The target is a DUF3088 domain-containing protein from Sphingopyxis.

Target sequence: MCMQPMLYLLKPADEDPPVVCPESALVEGLLVYYPAILDAVGVKRIGFARPRPDLVAALGEAYQGAPVLHFPKGAETPADAEATPEGERFLAGPDAIASYFASLGLAGRLAS

Starting antibody Fv, with heavy and light chains each numbered sequentially: VH: EVQLQQSGPELVRPGASMKISCKASGYIFIFYYMNWVKQSHGKNLEWIGLIYPFDGDTSYNQKFKGKATLTVDKSSSTAYMELLSLTSEDSAVYYCARDKGPDQPFPRLYYWGQGTTLTVSS VL: QAVVTQESALTTSPGETVTLTCRSSTGAVTTLNGANWVQEKPDHLFTGLIGGTSNRVPGVPARFSGSLIGDKAALTITGAQTEDEAIYFCALYIDEQLVFGGGTKLTVL

The predicted pose of the binder on its target:
């Protein structure tokens, strides 16, 4: 059984008024436009404030940025995927994540 | 394709100020830090600071506080650096360089402007 | 003040493997320093090659690789080509600041 990549997105901050991560919001919009993405990746919506326990567990304490797409060990990854010192592979930010989905035929490309 | 197009070379007098522009294309301008870098004597590079175009938040190298002011015009996807109270020591080539987004760790200086030569002479 | 140190000049030949290094005055370079390597060609043409220690910028030839070797960041060019003649800068993230090395002039003869 192959584990899917995990997409981490930030929930709005619990403030008054709420603060939204615009990069995570863009990727959420792609999930709305292209729901087939959800068949290819898991999604975790995590708290805005640090620490972010799920990212610490997945990528390590120094790698708590979102949005991020984390690939399971042994998975084929795109050429522009980054790596943690422990060898965890990931794509960071909306442009890299969107390009990956487009390369799989799951989404359109972001307008530039 | 990510491109950063900077304004042309400038010759200015001491004591003046001047503004260098960096027009971005090929990516979502507001999501990535824009860094500015000074190259002296054709080799030495110094980091000046960065700006997050989404909200205009800045961070400066202490050496350049009071010398440089970073701004953006989101509608034209253009970053600006203003240099104040120019002296001959400000003569250099200045670059903009696109970085990561603010929520990501570690710099990613993948894309650079072509440079703007500033000559300060009397 | 942190100082980042590189070889001032190196000479290689087409087809050879050459390694450029990047040292920090504050201690061993680790992945937390997020080493970047950038190439400067005439006239003032800067191109990013490597970020995050080892991650190649899309479109950069595979002969360029980044790593940590001992206490230093390293850029290795495997099978150098004449168009690789350039100045190579590293940049390290140290104490919330970007710090550039002095640059290595690589000559390919």
């Amino acid at each position: 059984m192959c584990m899917q990549p995990m997409l981490y997105l930030l929930k709005p901050a619990d403030e008054d008024p709420p603060v939204v991560c615009p990069e995570s919001a863009l990727v959420e919009g792609l999930l709305v436009y292209y729901p087939a993405i959800l068949d290819a990746v898991g999604v975790k919506r995590i708290g805005f404030a640090r620490p972010r326990p799920d990212l610490v567990a997945a990528l390590g304490e120094a790698y708590q940025g979102a949005p991020v797409l984390h690939f399971p060990k042994g998975a084929e990854t795109p050429a522009d995927a980054e790596a943690t010192p422990e060898g965890e592979r990931f794509l960071a930010g909306p442009d890299a994540i969107a390009s990956y989905f487009a390369s799989l035929g799951l989404a359109g490309r972001l307008a530039s | 394709e990510v491109q950063l197009q900077q304004s042309g070379p400038e010759l200015v007098r001491p004591g003046a100020s001047m503004k260098i522009s960096c027009k971005a294309s090929g990516y979502i301008f507001i999501f990535y830090y824009m860094n500015w870098v000074k190259q002296s004597h054709g080799k030495n590079l110094e980091w000046i600071g960065l700006i997050y175009p989404f909200d205009g938040d800045t961070s400066y190298n202490q050496k350049f506080k009071g010398k440089a002011t970073l701004t953006v015009d989101k509608s034209s996807s253009t970053a600006y650096m203003e240099l104040l109270s120019l002296t001959s020591e400000d003569s250099a080539v200045y670059y903009c360089a696109r970085d990561k987004g603010p929520d990501q760790p570690f710099p990613r200086l993948y894309y650079w402007g072509q440079g703007t030569t500033l000559t300060v002479s009397s | 003040q942190a100082v980042v140190t590189q070889e001032s000049a190196l000479t290689t030949s087409p087809g050879e493997t050459v390694t450029l290094t990047c040292r920090s005055s504050t201690g061993a370079v680790t992945t937390l320093n997020g080493a970047n390597w950038v190439q400067e060609k005439p006239d003032h043409l800067f191109t990013g090659l490597i970020g995050g220690t080892s991650n190649r910028v899309p479109g950069v030839p595979a002969r360029f690789s980044g790593s940590l070797i001992g206490d230093k960041a390293a850029l290795t060019i495997t099978g150098a080509q004449t168009e690789d003649e350039a100045i190579y800068f590293c940049a390290l993230y140290i104490d919330e600041q970007l710090v550039f090395g002095g640059g290595t002039k690589l000559t390919v003869l």

All structures and binding effects described here come from computation, and none has been measured.

## Mutant 1: heavy 28

The first replacement is I to N at heavy position 28, in CDR-H1. In the starting design, which is the first incumbent, I28 rests against target D95 and L110.

The mutant is predicted to bind far worse and is discarded. It cannot be placed on the target reliably, so its contacts are unknown. Giving up nonpolar contact with L110 may be costly in this setting, but that is only an inference.

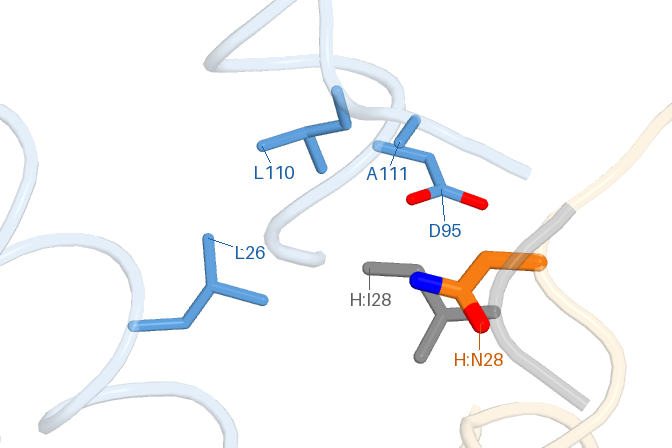
Heavy I to N at position 28 is shown near target L26, D95, L110 and A111, with the old side chain gray, the new one orange and target residues blue. Throughout, dashed lines are the polar contacts of just the one model drawn; the text goes by what most predictions agree on, which may be fewer bonds.

## Mutant 2: heavy 103

In CDR-H3, the replacement is D to Y at heavy position 103. D103 forms salt bridges with target R50 and R52 and hydrogen bonds to the backbone of A66, while its own backbone bonds to R50.

The predicted loss is large, and the incumbent stays. No dependable binding geometry emerges. A small carboxylate suits a pair of arginines, and a bulky, neutral tyrosine probably cannot stand in for it.

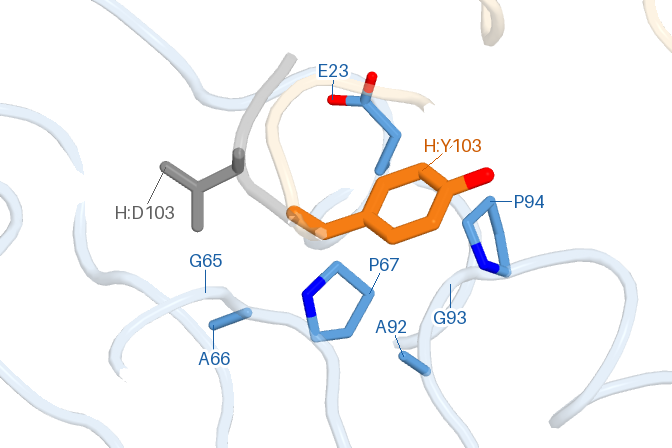
Heavy D to Y at position 103 is shown with target residues including G65, A66 and P67.

## Mutant 3: heavy 32 and 106

This mutant combines Y to R at heavy position 32 with F to V at heavy position 106. Y32, in CDR-H1, lies against target D95 and hydrogen bonds to it. F106, in CDR-H3, contacts target A62 and Y63.

The pair underperforms badly in silico and is dropped. Its position on the target is uncertain. Arginine could in principle pair with D95, but it lacks the shape of the ring, and valine has less reach than phenylalanine. Either replacement, or both, could be responsible.

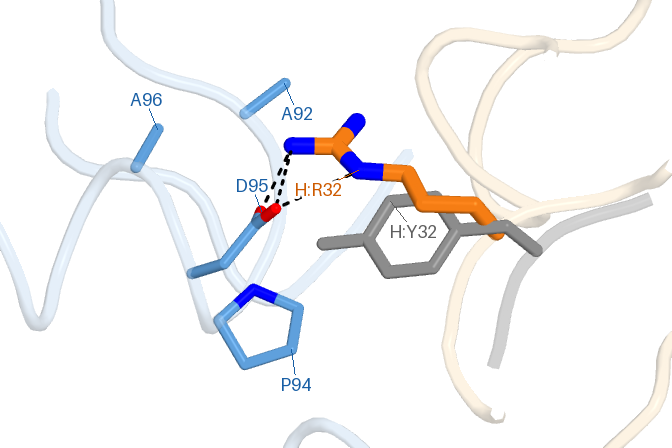
Heavy Y to R at position 32 is shown beside target A92, P94, D95 and A96.

## Mutant 4: light 31

Next is T to E at light position 31, in CDR-L1. The threonine only grazes target P85.

The mutant is predicted to bind more tightly and becomes the incumbent. E31 lies against target A62, while heavy R108 loses its packing with target E82. No new salt bridge appears, so the benefit may come from the longer side chain reaching the A62 loop.

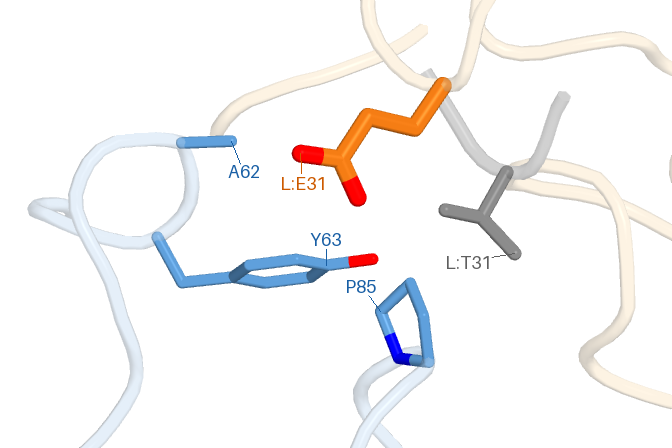
Light T to E at position 31 is shown with target A62, Y63 and P85.

## Mutant 5: heavy 54 and light 31

Here F to S at heavy position 54 accompanies a reversion, E to T at light position 31. F54, in CDR-H2, sits against P22 in a target helix, and E31 contacts A62.

By the score, this mutant is far inferior, and neither replacement is kept. S54 makes no lasting contact, T31 lies against P85, and the antibody shifts on the target. Heavy F31 loses P22, and heavy D103 loses its salt bridge and backbone bond to R50. New contacts, including a hydrogen bond from heavy Y52 to target E23, do not compensate. An aromatic ring on proline may help hold the orientation, although the reversion prevents assigning the loss to position 54 alone.

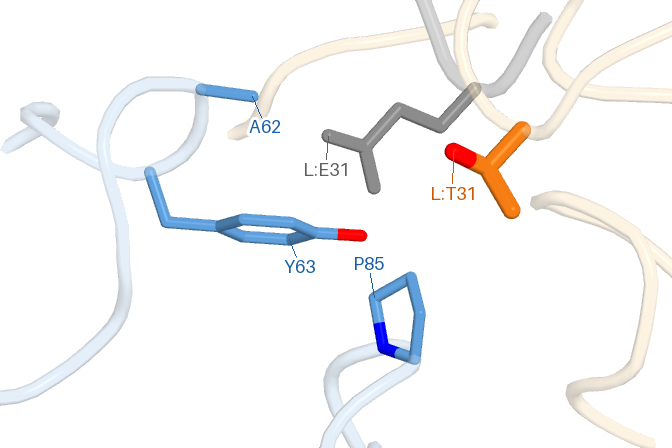
Light E to T at position 31 is shown with target A62, Y63 and P85.

## Mutant 6: light 54

The replacement is S to V at light position 54, in CDR-L2, where serine makes only marginal contact with target A83.

This mutant outperforms the incumbent in silico and takes its place. Valine, too, scarcely reaches A83, so its own contacts do not explain the result. Elsewhere, heavy R108 regains its packing with target E82, and heavy Y110 forms a hydrogen bond to that residue. The effect may be indirect, through better seating against this target strand, even though light E31 now lies near the like charge of target E86.

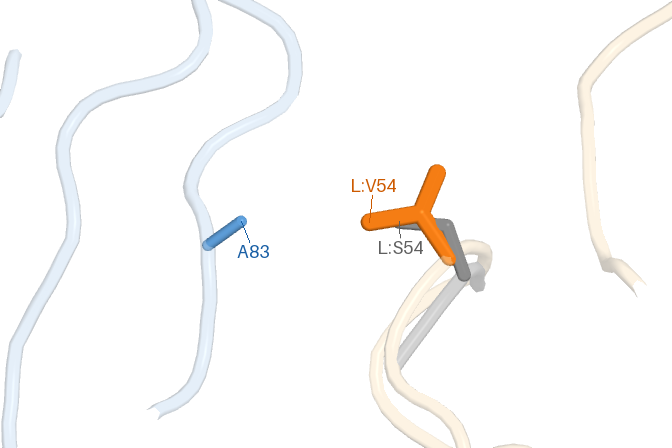
Light S to V at position 54 is shown next to target A83.

## Mutant 7: heavy 104 and light 31

Q to F at heavy position 104 is paired with E to T at light position 31. Q104, in CDR-H3, contacts target G65 and A92 and hydrogen bonds to the backbone of P67. E31 lies against A62 and P85, close to E86.

The result is a predicted loss, so the incumbent is retained. F104 spreads across G65, A66, P67, A92 and G93 but cannot make the side-chain hydrogen bond. T31 just brushes P85, and heavy Y110 loses its bond to E82. Broader contact does not guarantee a better prediction, though the reversion alone might account for the decline.

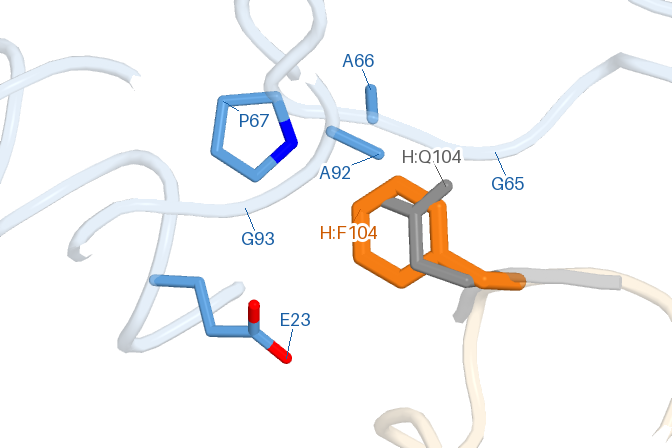
Heavy Q to F at position 104 is shown among target G65, A66, P67, A92 and G93.

## Mutant 8: heavy 103

D to Y at heavy position 103 is now made with light E31 and V54 present. The aspartate still engages target R50, R52 and the backbone of A66.

The mutant is predicted to bind much more weakly and is set aside. Once again, no reliable complex is obtained. The same result in two backgrounds supports the inference that this acid anchors the interface.

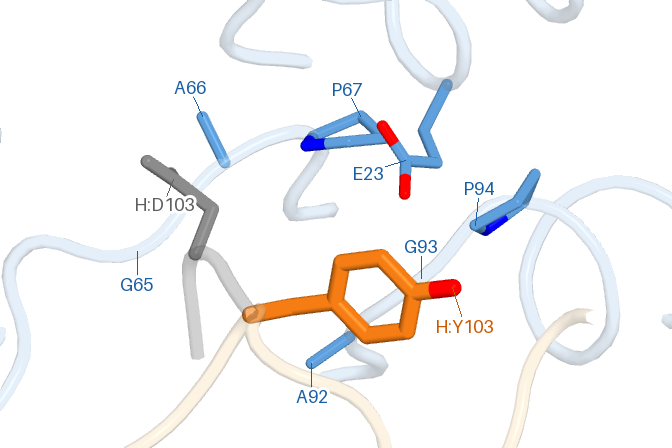
Heavy D to Y at position 103 is shown with target residues including E23, G65, A66 and P67.

## Mutant 9: heavy 105 and light 31

This mutant joins P to Y at heavy position 105 with E to T at light position 31. P105, in CDR-H3, rests on target Y63, while E31 contacts A62 and P85 near E86.

A large predicted loss leaves the incumbent in place. Y105 makes only glancing contact with R50 and A62, and its neighbor Q104 loses both A92 and the bond to P67. Light T31 lies against P85, and light V54 gains T84 and P85. The large ring may fit poorly and displace the loop, but its effect cannot be separated from the reversion.

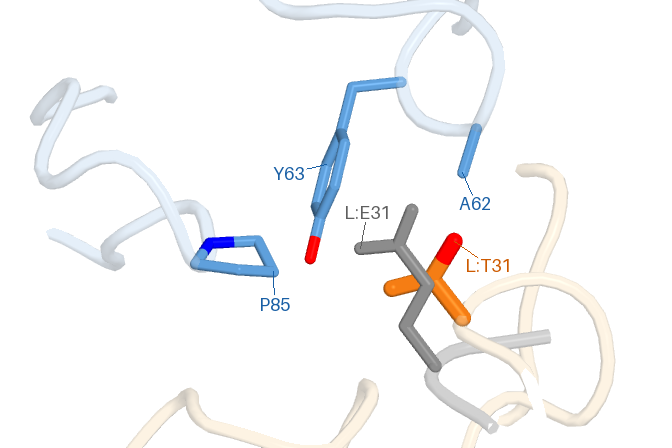
Light E to T at position 31 is shown near target A62, Y63 and P85.

## Mutant 10: heavy 110

The replacement is Y to H at heavy position 110, in CDR-H3. The tyrosine hydrogen bonds to target E82.

The mutant is predicted to bind worse and is not kept. H110 has no persistent contact with the target. Histidine can donate a hydrogen bond, but it is shorter than tyrosine and probably falls short of the carboxylate.

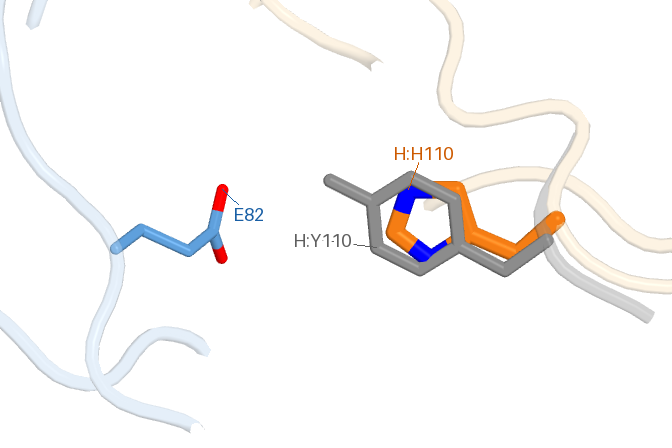
Heavy Y to H at position 110 is shown with target E82.

## Mutant 11: heavy 27

In CDR-H1, the replacement is Y to W at heavy position 27. Y27 only skims target D95.

Predicted binding is essentially unchanged, and the incumbent keeps its tyrosine. W27 is just as peripheral, although light V54 picks up contact with target P85. A larger ring seems to offer little where the side chain hardly meets the target.

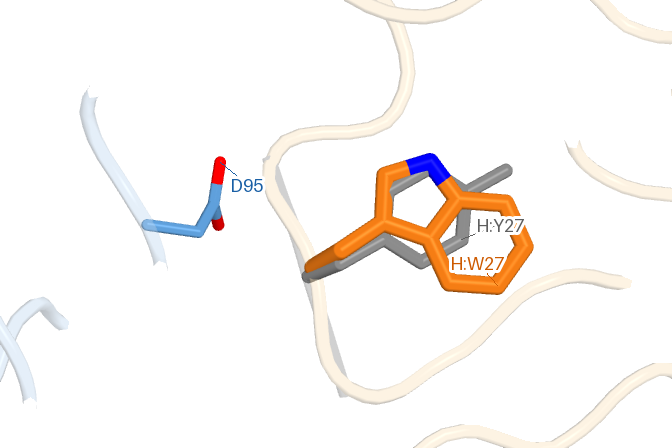
Heavy Y to W at position 27 is shown beside target D95.

## Mutant 12: heavy 55 and light 32

D to N at heavy position 55 comes with L to F at light position 32. D55, in CDR-H2, has no stable target contact, and L32, in CDR-L1, grazes target A62.

The pair is superior by the score, and both replacements enter the incumbent. N55 remains off the target, whereas F32 lies against E61 and A62. Light V54 gains contact with A83 and P85, and heavy Y110 loses its bond to E82, so that bond appears not to be indispensable. Better coverage of the target loop by the ring is a plausible explanation, but removing a negative charge near an acidic target could also contribute.

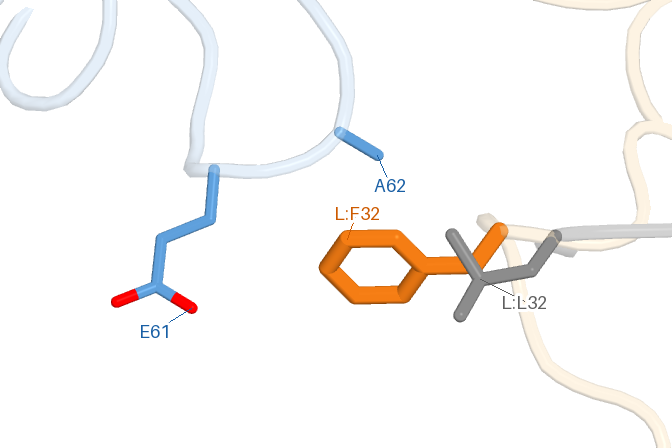
Light L to F at position 32 is shown with target E61 and A62.

## Mutant 13: heavy 106

The replacement is F to Y at heavy position 106, where the ring contacts target A62 and Y63.

This mutant underperforms in silico and is discarded. Y106 keeps Y63 but loses A62, and it gains no hydrogen bond to the target. The added hydroxyl may push the ring out of position without finding a partner.

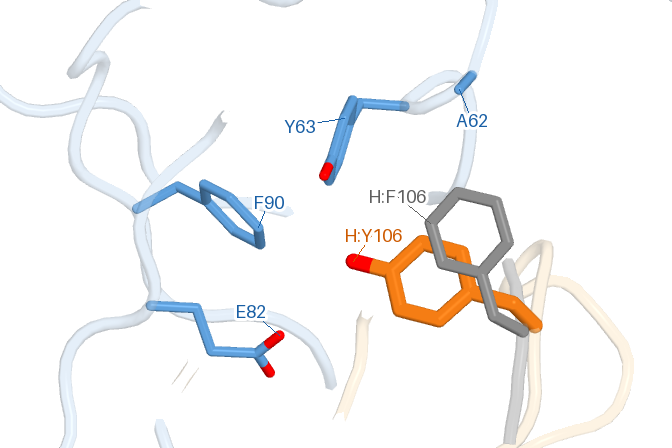
Heavy F to Y at position 106 is shown among target A62, Y63, E82 and F90.

## Mutant 14: heavy 28 and 105

I to N at heavy position 28 is combined with P to E at heavy position 105. In the incumbent, I28 touches target L110, and P105 rests against A62 and Y63.

The combination gives a predicted gain and becomes the incumbent. N28 contacts D95 and S112, bonds to D95 through its backbone, and hydrogen bonds to the backbone of A111. E105 forms a salt bridge with R50, contacts A62 and Q64, and bonds to the backbone of Q64. Elsewhere, heavy Y52 and P102 engage target E23 and heavy K100 pairs with E82, while Q104 gives up G65, P67 and A92.

Another acid beside R50 is chemically attractive, but neither replacement is isolated here. Since N28 alone gave a large predicted loss in the starting design, its effect may depend on its surroundings, or E105 may outweigh its cost.

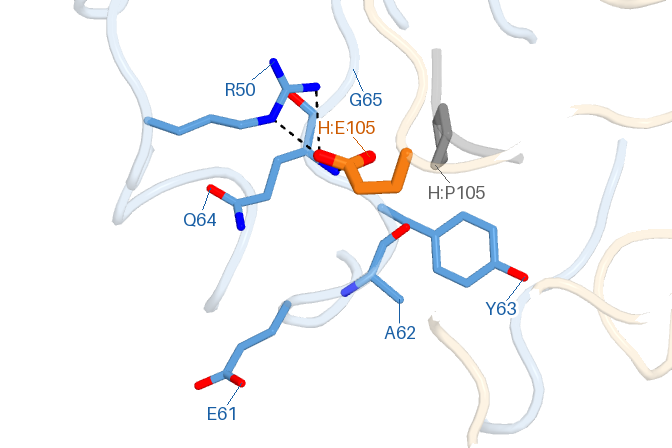
Heavy P to E at position 105 is shown with target R50, A62, Y63 and Q64.

## What the predictions favor

Mutant 14 is the best design overall. It is predicted to bind far better than the starting design, with a confidently modelled interface. It carries heavy N28, N55 and E105 and light E31, F32 and V54.

Final sequence: VH: EVQLQQSGPELVRPGASMKISCKASGYNFIFYYMNWVKQSHGKNLEWIGLIYPFNGDTSYNQKFKGKATLTVDKSSSTAYMELLSLTSEDSAVYYCARDKGPDQEFPRLYYWGQGTTLTVSS VL: QAVVTQESALTTSPGETVTLTCRSSTGAVTEFNGANWVQEKPDHLFTGLIGGTVNRVPGVPARFSGSLIGDKAALTITGAQTEDEAIYFCALYIDEQLVFGGGTKLTVL

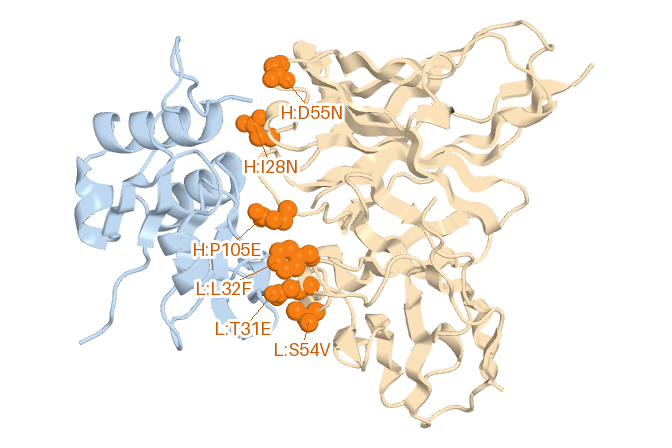
The whole final complex is shown with the target pale blue, the binder pale orange and side chains that differ from the start as orange spheres.

The predictions favor acidic side chains facing target R50 and R52, most clearly heavy D103, with heavy E105 joining it at R50. The target loop from E61 to Y63 suits phenylalanines at heavy 106 and light 32, along with the reach of light E31. Target E82 is met by positive charges and a long hydrogen bond donor: heavy K100, R108 and Y110. Nearby, valine is preferred to serine at light 54.

On the target helices, the design retains aromatic side chains: heavy F31 against L26 and P94, Y32 at D95, Y52 at E23 and F54 at P22. The evidence for each individual ring is limited, and N28 is supported only in its final combination.

The predictions argue against tyrosine at heavy 103 or 106 and histidine at heavy 110. Mutants that put new rings at heavy 104 or 105, or remove those at heavy 32, 54 or 106, also score worse, although each includes another replacement. Extra bulk appears useful only where it reaches the target and preserves the contacts around it.